# Reshaping a nanobody against an oxidoreductase

An arginine projects from a helix of the target, an oxidoreductase from Alphaproteobacteria, and meets two glutamates and a phenylalanine of the starting nanobody. All structures and binding outcomes described here are computed predictions, not experimental measurements.

Target sequence: MTVIVTDTGFAPDDWTEGFVALGAANDAEALDVPSDADPNQIPICDGLHMVRIDFPSSADGRGFTIARALRLRGYTGRLRARGHVLADQYAMARRCGFDEVEIDASLAKRQPAEQWQFRANWQAHDYQNRLRGAATG

Starting nanobody: ELQLVESGGGLVQAGGSLTVSCAASGDISSADFVGWSRQAPGKERELVAEIIPFGYKVYADTVKGRFTISRDNAKNTLYLQMNSLKPEDTAMYYCAAESLSPLGSTEHWGQGTQVTVSG

Here is the predicted structure of the unmutated complex.
């Protein structure tokens, strides 16, 4: 089962609308973005509410670049890192603009919620404001 | 304690080039994020360019293709090469470094160097 990691721990996935692959439609509410995507080619439309960026390996940092670029371009919607993201990388993910991390059940067992929450405390701030305020100040 | 000092600002004509430098008193490679921000009169400070973990570089859309951030760890110096300068690039430019820790993040900022683009 899929687990969503936030500053408050583990939760079930509450996104029920599904994801459309990048490039399949320009009016999607949620996009799946591969790690090799060009950040400049990701459309930021008013109807876009969720972007999920794939992490095929914990050594692959390209997804962090995509997230940071999206926030600098003014994306204020939900931003999710999915795949091989480790608890030690949670603070980095948040700082780059991710709101949450999606992991599978096996990774959640190897790295229980308290390992992720230990990293989450570095922010010690309103999690919701960071989700909304990634663009220019 | 890490201290940051910017230099290289000045007056330059539109279309010209300028490099600003940020000398660090400590090991700049220990920072997780290093970058340049700028503040024009009457505006909020905005990020211009940043080096994030794994060495990736990100840029604000307004400077993409014109500005290049780089870091020389041997010299403990961060650079911003600015080409094709426009009057709207006029601002105080600040160097910053951020380190993440389990107890929170630590930010260090320089005092800034003024870049003025005429014309």
């Amino acid at each position: 089962m899929t687990v969503i990691v936030t500053d408050t721990g583990f939760a079930p996935d509450d996104w029920t609308e599904g994801f459309v692959a990048l490039g399949a439609a320009n009016d999607a509410e949620a996009l799946d973005v591969p790690s090799d995507a060009d950040p400049n080619q990701i459309p930021i439309c008013d109807g876009l509410h969720m972007v999920r960026i794939d992490f095929p390996s914990s050594a692959d940092g390209r997804g962090f670049t995509i997230a940071r670029a999206l926030r600098l371009r003014g994306y204020t919607g939900r931003l999710r890192a999915r795949g091989h993201v480790l608890a030690d990388q949670y603070a980095m993910a948040r700082r780059c603009g991710f709101d949450e991390v999606e992991i599978d059940a096996s990774l959640a067992k190897r790295q229980p919620a308290e390992q992720w929450q230990f990293r989450a405390n570095w922010q010690a701030h309103d999690y919701q404001n960071r989700l909304r305020g990634a663009a220019t100040g | 304690e890490l201290q940051l000092v910017e230099s290289g600002g000045g007056l330059v004509q539109a279309g010209g080039s300028l490099t600003v430098s940020c000398a660090a008193s400590g090991d700049i490679s220990s920072a997780d994020f290093v970058g340049w921000s700028r503040q024009a009169p009457g505006k909020e400070r905005e990020l211009v360019a940043e080096i994030i973990p794994f060495g990736y570089k990100v840029y604000a859309d307004t400077v993409k293709g014109r500005f290049t951030i780089s870091r020389d760890n041997a010299k403990n110096t961060l650079y911003l090469q600015m080409n094709s300068l426009k009057p709207e690039d006029t601002a105080m430019y600040y160097c910053a470094a951020e380190s993440l820790s389990p107890l929170g993040s630590t930010e260090h900022w320089g005092q800034g160097t003024q870049v003025t683009v005429s014309g």

Numbering runs sequentially along each chain, without an antibody scheme. That arginine is the target's Arg95, and the site also includes Arg68, a nonpolar patch around Phe64, and Phe118. Each mutant is made from the best design so far and compared with it.

## 1. F33Y and E50A

The binder's Phe33, in CDR1, rests against target Arg95 and Cys96, while Glu50, in CDR2, forms salt bridges with target Arg68 and Arg95. With tyrosine and alanine in their places, predicted affinity falls sharply.

No reliable binding pose emerges. Losing the acid that pairs with both arginines is a likely cause, though the added hydroxyl may contribute.

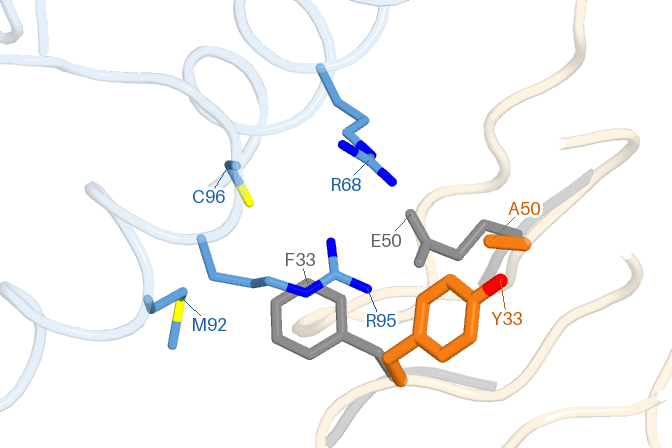
F33Y and E50A overlaid on the earlier pose, with old side chains gray, new ones orange, and target Arg68, Met92, Arg95 and Cys96 blue. Dashes in these pictures mark polar contacts in a single prediction; a bond that most other predictions lack is treated as absent in the text.

## 2. F33I and E50W

The same binder positions, facing target Arg68, Arg95 and Cys96, now receive isoleucine and tryptophan. The result is a large fall in predicted affinity.

The nanobody cannot be placed with confidence. Tryptophan is bulky and uncharged, so it probably cannot substitute for glutamate beside two arginines, and the ring at position 33 is gone too.

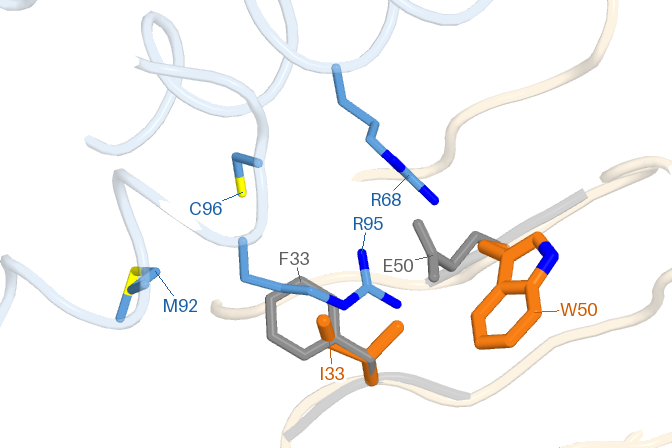
F33I and E50W overlaid on the earlier pose, near target Arg68, Arg95 and Cys96.

## 3. E98D and P102F

In the binder's CDR3, Glu98 lies along target Arg95 and forms a salt bridge with it, and Pro102 leans on target Phe118. Shortening the acid and replacing the proline leaves predicted affinity essentially unchanged, so neither replacement is kept.

Asp98 retains the salt bridge without the packing, and Phe102 only grazes the target's ring. Preserving the charge may be why this mutant is tolerated.

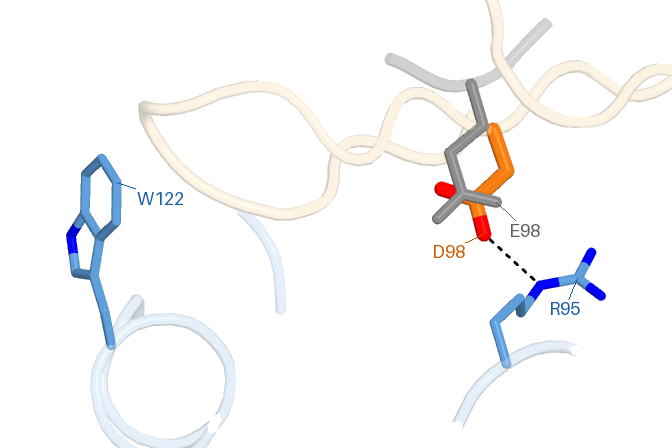
E98D beside target Arg95 and Trp122.

## 4. I52L and Y56F

Both replacements are in CDR2, where Ile52 contacts target Phe64 and Thr65, and Tyr56 covers target Gly61, Arg62 and Thr65. Predicted affinity falls.

Phe56 keeps the tyrosine's partners, but Leu52 trades target Phe64 for Arg68. Leucine's different branching may fit the nonpolar patch less well, although the missing hydroxyl cannot be ruled out.

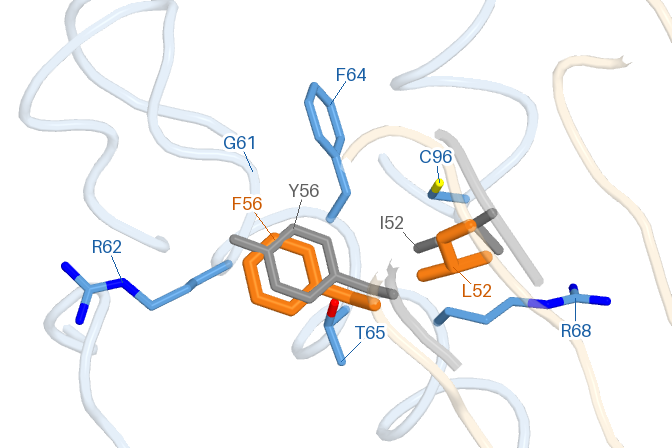
I52L and Y56F with target Gly61, Arg62, Phe64, Thr65 and Arg68.

## 5. E50D and E98G

The binder's Glu50, paired with target Arg68 and Arg95, is shortened, and its Glu98, also paired with Arg95, loses its side chain. A steep fall in predicted affinity follows.

The complex has no dependable pose. Plausibly, one shortened acid cannot satisfy both arginines.

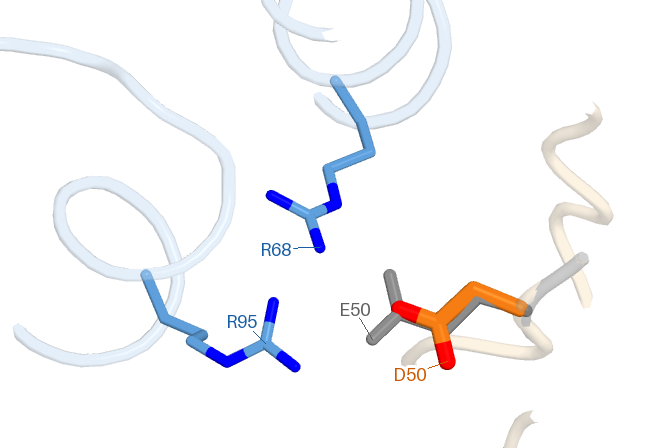
E50D overlaid on the earlier pose, with target Arg68 and Arg95.

## 6. L103Y and E107K

Neither Leu103 nor Glu107, both in the binder's CDR3, touches the target consistently. With tyrosine and lysine there, predicted affinity rises, and this mutant becomes the best design so far.

Tyr103 finds no stable partner, and Lys107 brings a positive charge near target Arg95, which would ordinarily be unfavorable. The contacts do not explain the gain.

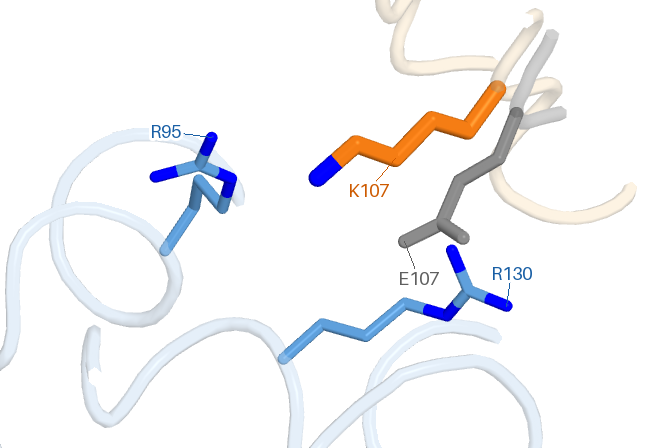
E107K with target Arg95 and Arg130.

## 7. Y56Q and K57I

In CDR2, Tyr56 lies across target Gly61, Arg62 and Thr65, while its neighbor Lys57 just brushes Thr65. Glutamine and isoleucine bring a rise in predicted affinity, and both are carried forward.

Gln56 still contacts target Gly61 and Arg62 and now hydrogen-bonds to Thr65, while Ile57 stays peripheral. A slimmer, polar side chain may suit the threonine better than a ring does, but either replacement could be responsible.

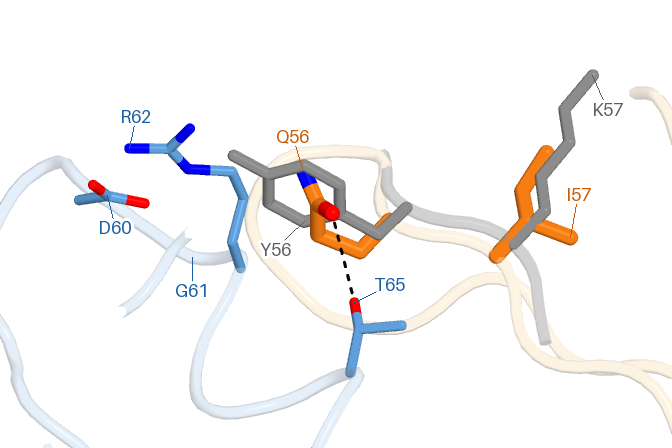
Y56Q and K57I near target Gly61, Arg62 and Thr65.

## 8. F54L and Y103G

The binder's Phe54 sits on target Ala59, Gly61 and Phe64, and its Tyr103 has by now settled against target Phe118. Both become smaller. Predicted affinity rises, making this the best design so far.

Leu54 covers the same patch, and the backbone of Gly103 hydrogen-bonds to target Asn121 and His125. Glycine's flexibility may let CDR3 approach more closely. The gain comes despite lost packing of binder Ile52 on target Thr65 and binder Lys64 on target Asn40.

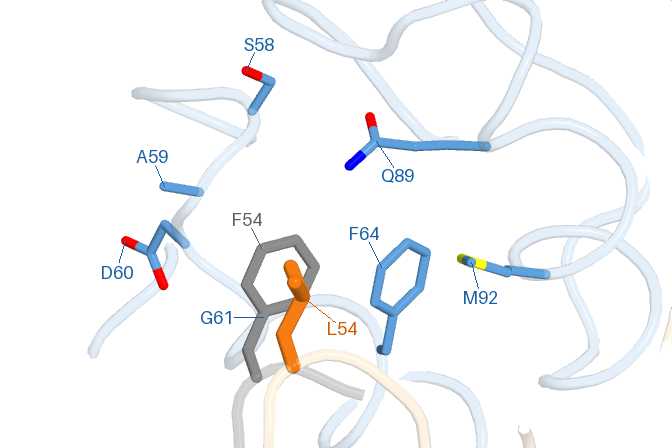
F54L with target Ala59, Gly61 and Phe64.

## 9. G103A and S105I

In CDR3, Gly103 bonds through its backbone to target Asn121 and His125, and Ser105 hydrogen-bonds to the backbone of target Trp122. When both become larger and more hydrophobic, predicted affinity falls a long way.

The pose shifts, Ala103 has no lasting contact, and Ile105 merely rests against Trp122. Nonpolar packing is apparently a poor exchange for these hydrogen bonds.

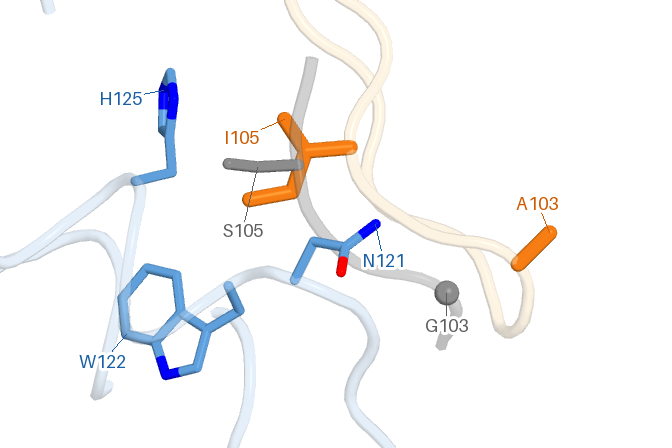
G103A and S105I beside target Asn121, Trp122 and His125.

## 10. I52V and L54Y

The binder's Ile52 touches target Phe64, as does its Leu54, which also reaches target Ala59 and Gly61. Trimming the first and enlarging the second makes predicted affinity fall steeply.

Val52 only skims target Thr65. Tyr54 keeps target Gly61 and Phe64, loses Ala59 and hydrogen-bonds to Gln89. Weaker coverage of the nonpolar patch may outweigh both that bond and new packing elsewhere on target Thr65 and Leu72.

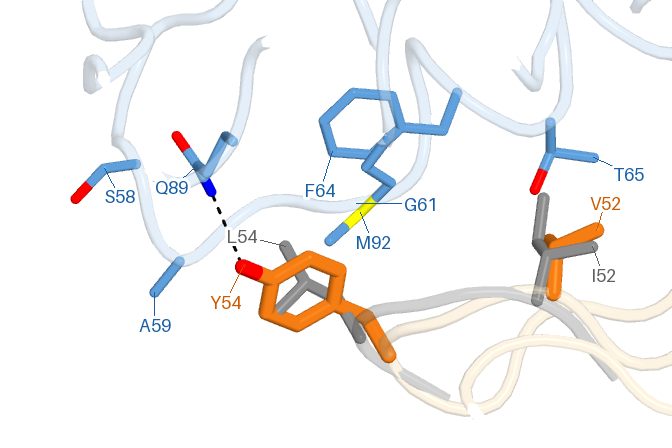
I52V and L54Y among target Ala59, Gly61, Phe64, Thr65 and Gln89.

## 11. I57L and E98R

The binder's Ile57 scarcely reaches target Thr65, whereas its Glu98 forms a salt bridge with target Arg95. They become leucine and arginine, and predicted affinity falls heavily.

No convincing pose is found. The charge reversal is the likelier cause, since it would turn attraction to Arg95 into repulsion.

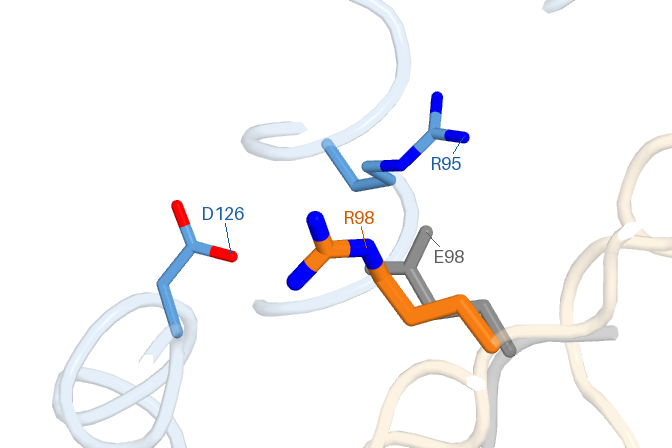
E98R overlaid on the earlier pose, with target Arg95 and Asp126.

## 12. L54G and Q56Y

In CDR2, Leu54 covers target Ala59, Gly61 and Phe64, and Gln56 hydrogen-bonds to target Thr65. Removing the first side chain and restoring tyrosine at the second produces a large fall in predicted affinity.

Gly54 makes no consistent contact, and Tyr56 lies on target Gly61, Arg62 and Thr65 without the hydrogen bond. Extra packing by binder Ile52 and Val58 seems unable to offset these losses.

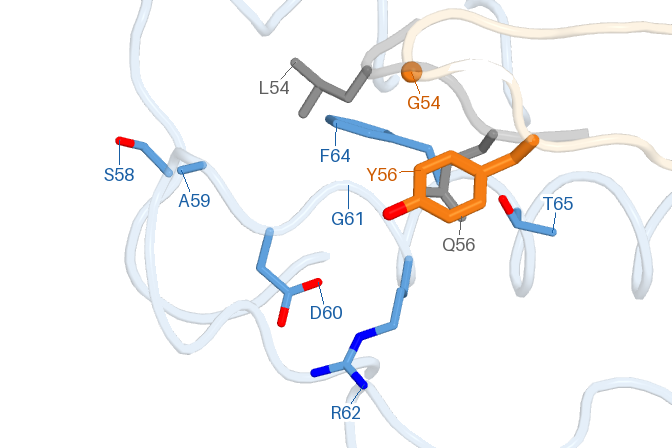
L54G and Q56Y with target Ala59, Gly61, Arg62, Phe64 and Thr65.

## 13. P53R and Q56Y

Arginine replaces the binder's Pro53, which nestles against target Met92, and tyrosine replaces its Gln56, the partner of target Thr65. Predicted affinity falls sharply.

The binding geometry becomes uncertain. Proline may hold CDR2 in shape, and arginine would add positive charge to an arginine-rich site, though the tyrosine may share the blame.

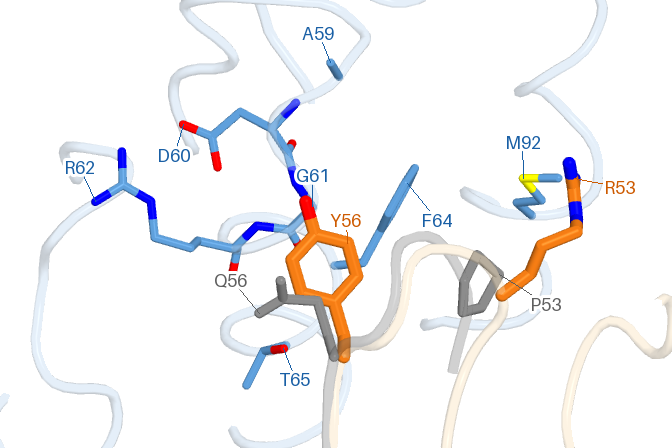
P53R and Q56Y overlaid on the earlier pose, near target Arg62, Thr65 and Met92.

## 14. Q56Y and V58I

The binder's Gln56 contacts target Gly61, Arg62 and Thr65, and its Val58 fits against target Thr65 and Arg68. With both enlarged, predicted affinity falls far below that of the best design so far.

There is no trustworthy pose to inspect. Crowding against the target helix that carries Thr65 is one possible reason.

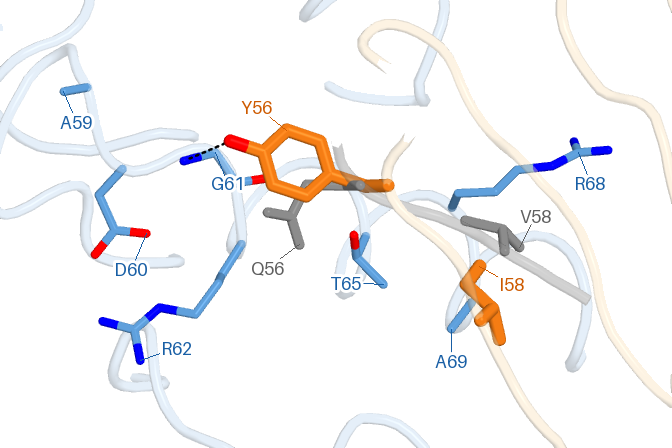
Q56Y and V58I with target Gly61, Arg62, Thr65 and Arg68.

## 15. P53R and Q56F

The binder's Pro53, against target Met92, becomes arginine, and its Gln56, bonded to target Thr65, becomes phenylalanine. The fall in predicted affinity is large.

This mutant also lacks a well-defined pose. Arginine at position 53 fares badly alongside either ring, so the tyrosine hydroxyl is unlikely to explain mutant 13.

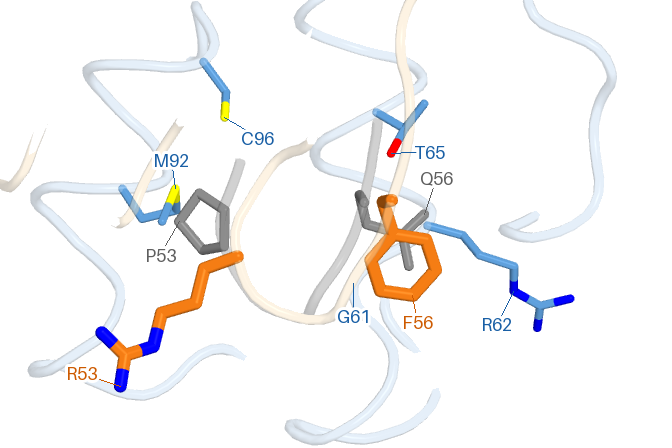
P53R and Q56F near target Arg62, Thr65, Met92 and Cys96.

## 16. L54F and Q56Y

Two binder positions return to their starting residues: Leu54, on the patch around target Phe64, and Gln56, bonded to target Thr65. Predicted affinity falls.

Phe54 keeps the leucine's partners, and Tyr56 packs without the hydrogen bond, while binder Ile52 and Val58 regain target Thr65 and Leu72, respectively. Mutant 12 differs only in having glycine at position 54 and falls further, which suggests that covering the patch matters.

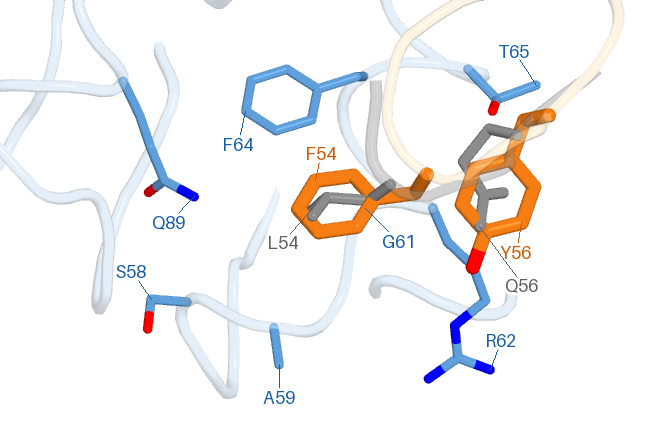
L54F and Q56Y with target Ala59, Gly61, Arg62, Phe64 and Thr65.

## 17. L54F and Q56G

Phenylalanine replaces the binder's Leu54 over target Ala59, Gly61 and Phe64, and glycine replaces its Gln56 beside target Gly61, Arg62 and Thr65. Predicted affinity rises, and both replacements are kept.

Phe54 holds the same patch, Gly56 hardly meets Thr65, and the pose shifts. Binder Ile52 gains target Thr65, binder Val58 exchanges Thr65 for target Ala69 and Leu72, and binder Ser105 loses its bond to target Trp122. Only position 56 differs from mutant 16, so glycine is favored over tyrosine here, perhaps because it lets CDR2 settle differently along the helix.

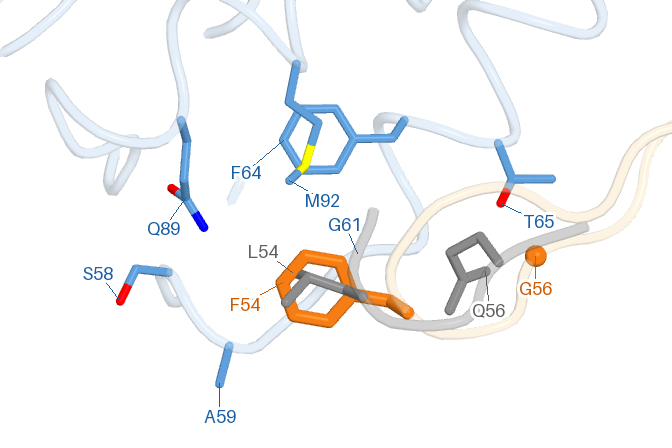
L54F and Q56G with target Ala59, Gly61, Phe64 and Thr65.

## The resulting design

Mutant 17 is the best overall, with a confidently modelled interface and predicted affinity far above that of the starting nanobody. Its net replacements are Y56G, K57I, L103G and E107K.

Final sequence: ELQLVESGGGLVQAGGSLTVSCAASGDISSADFVGWSRQAPGKERELVAEIIPFGGIVYADTVKGRFTISRDNAKNTLYLQMNSLKPEDTAMYYCAAESLSPGGSTKHWGQGTQVTVSG

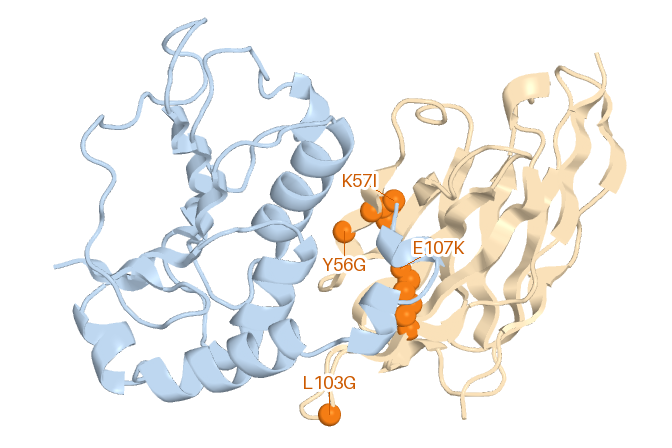
The whole final complex, with the target pale blue, the binder pale orange and side chains that differ from the start as orange spheres.

## What this target wants from a binder

The predictions favor acids facing the target's arginines: binder Glu50 for Arg68 and Arg95, and Glu98, or possibly aspartate, for Arg95. Every mutant that removes either charge fares much worse, although each carries a second replacement.

They also favor nonpolar side chains around those salt bridges. Binder Phe33 meets target Arg95 and Cys96, Pro53 and Leu100 meet target Met92, and Leu47 and Val58 meet target Leu72. The target's Phe64 is best served by isoleucine at binder position 52 and phenylalanine or leucine at 54.

Elsewhere on the binder, small residues do well: glycine at 56 and 103, and serine at 105, which ends up hydrogen-bonded to target Asp126 and Asn129. Binder Ile57 and Lys107 arrive in improved mutants, but without contacts that explain a benefit.

The predictions argue against neutralizing or reversing the two acids, stripping the side chain from position 54, returning a ring to 56, or making 103 and 105 more hydrophobic together. Arginine at 53 is also suspect, though it is only seen alongside a ring at 56.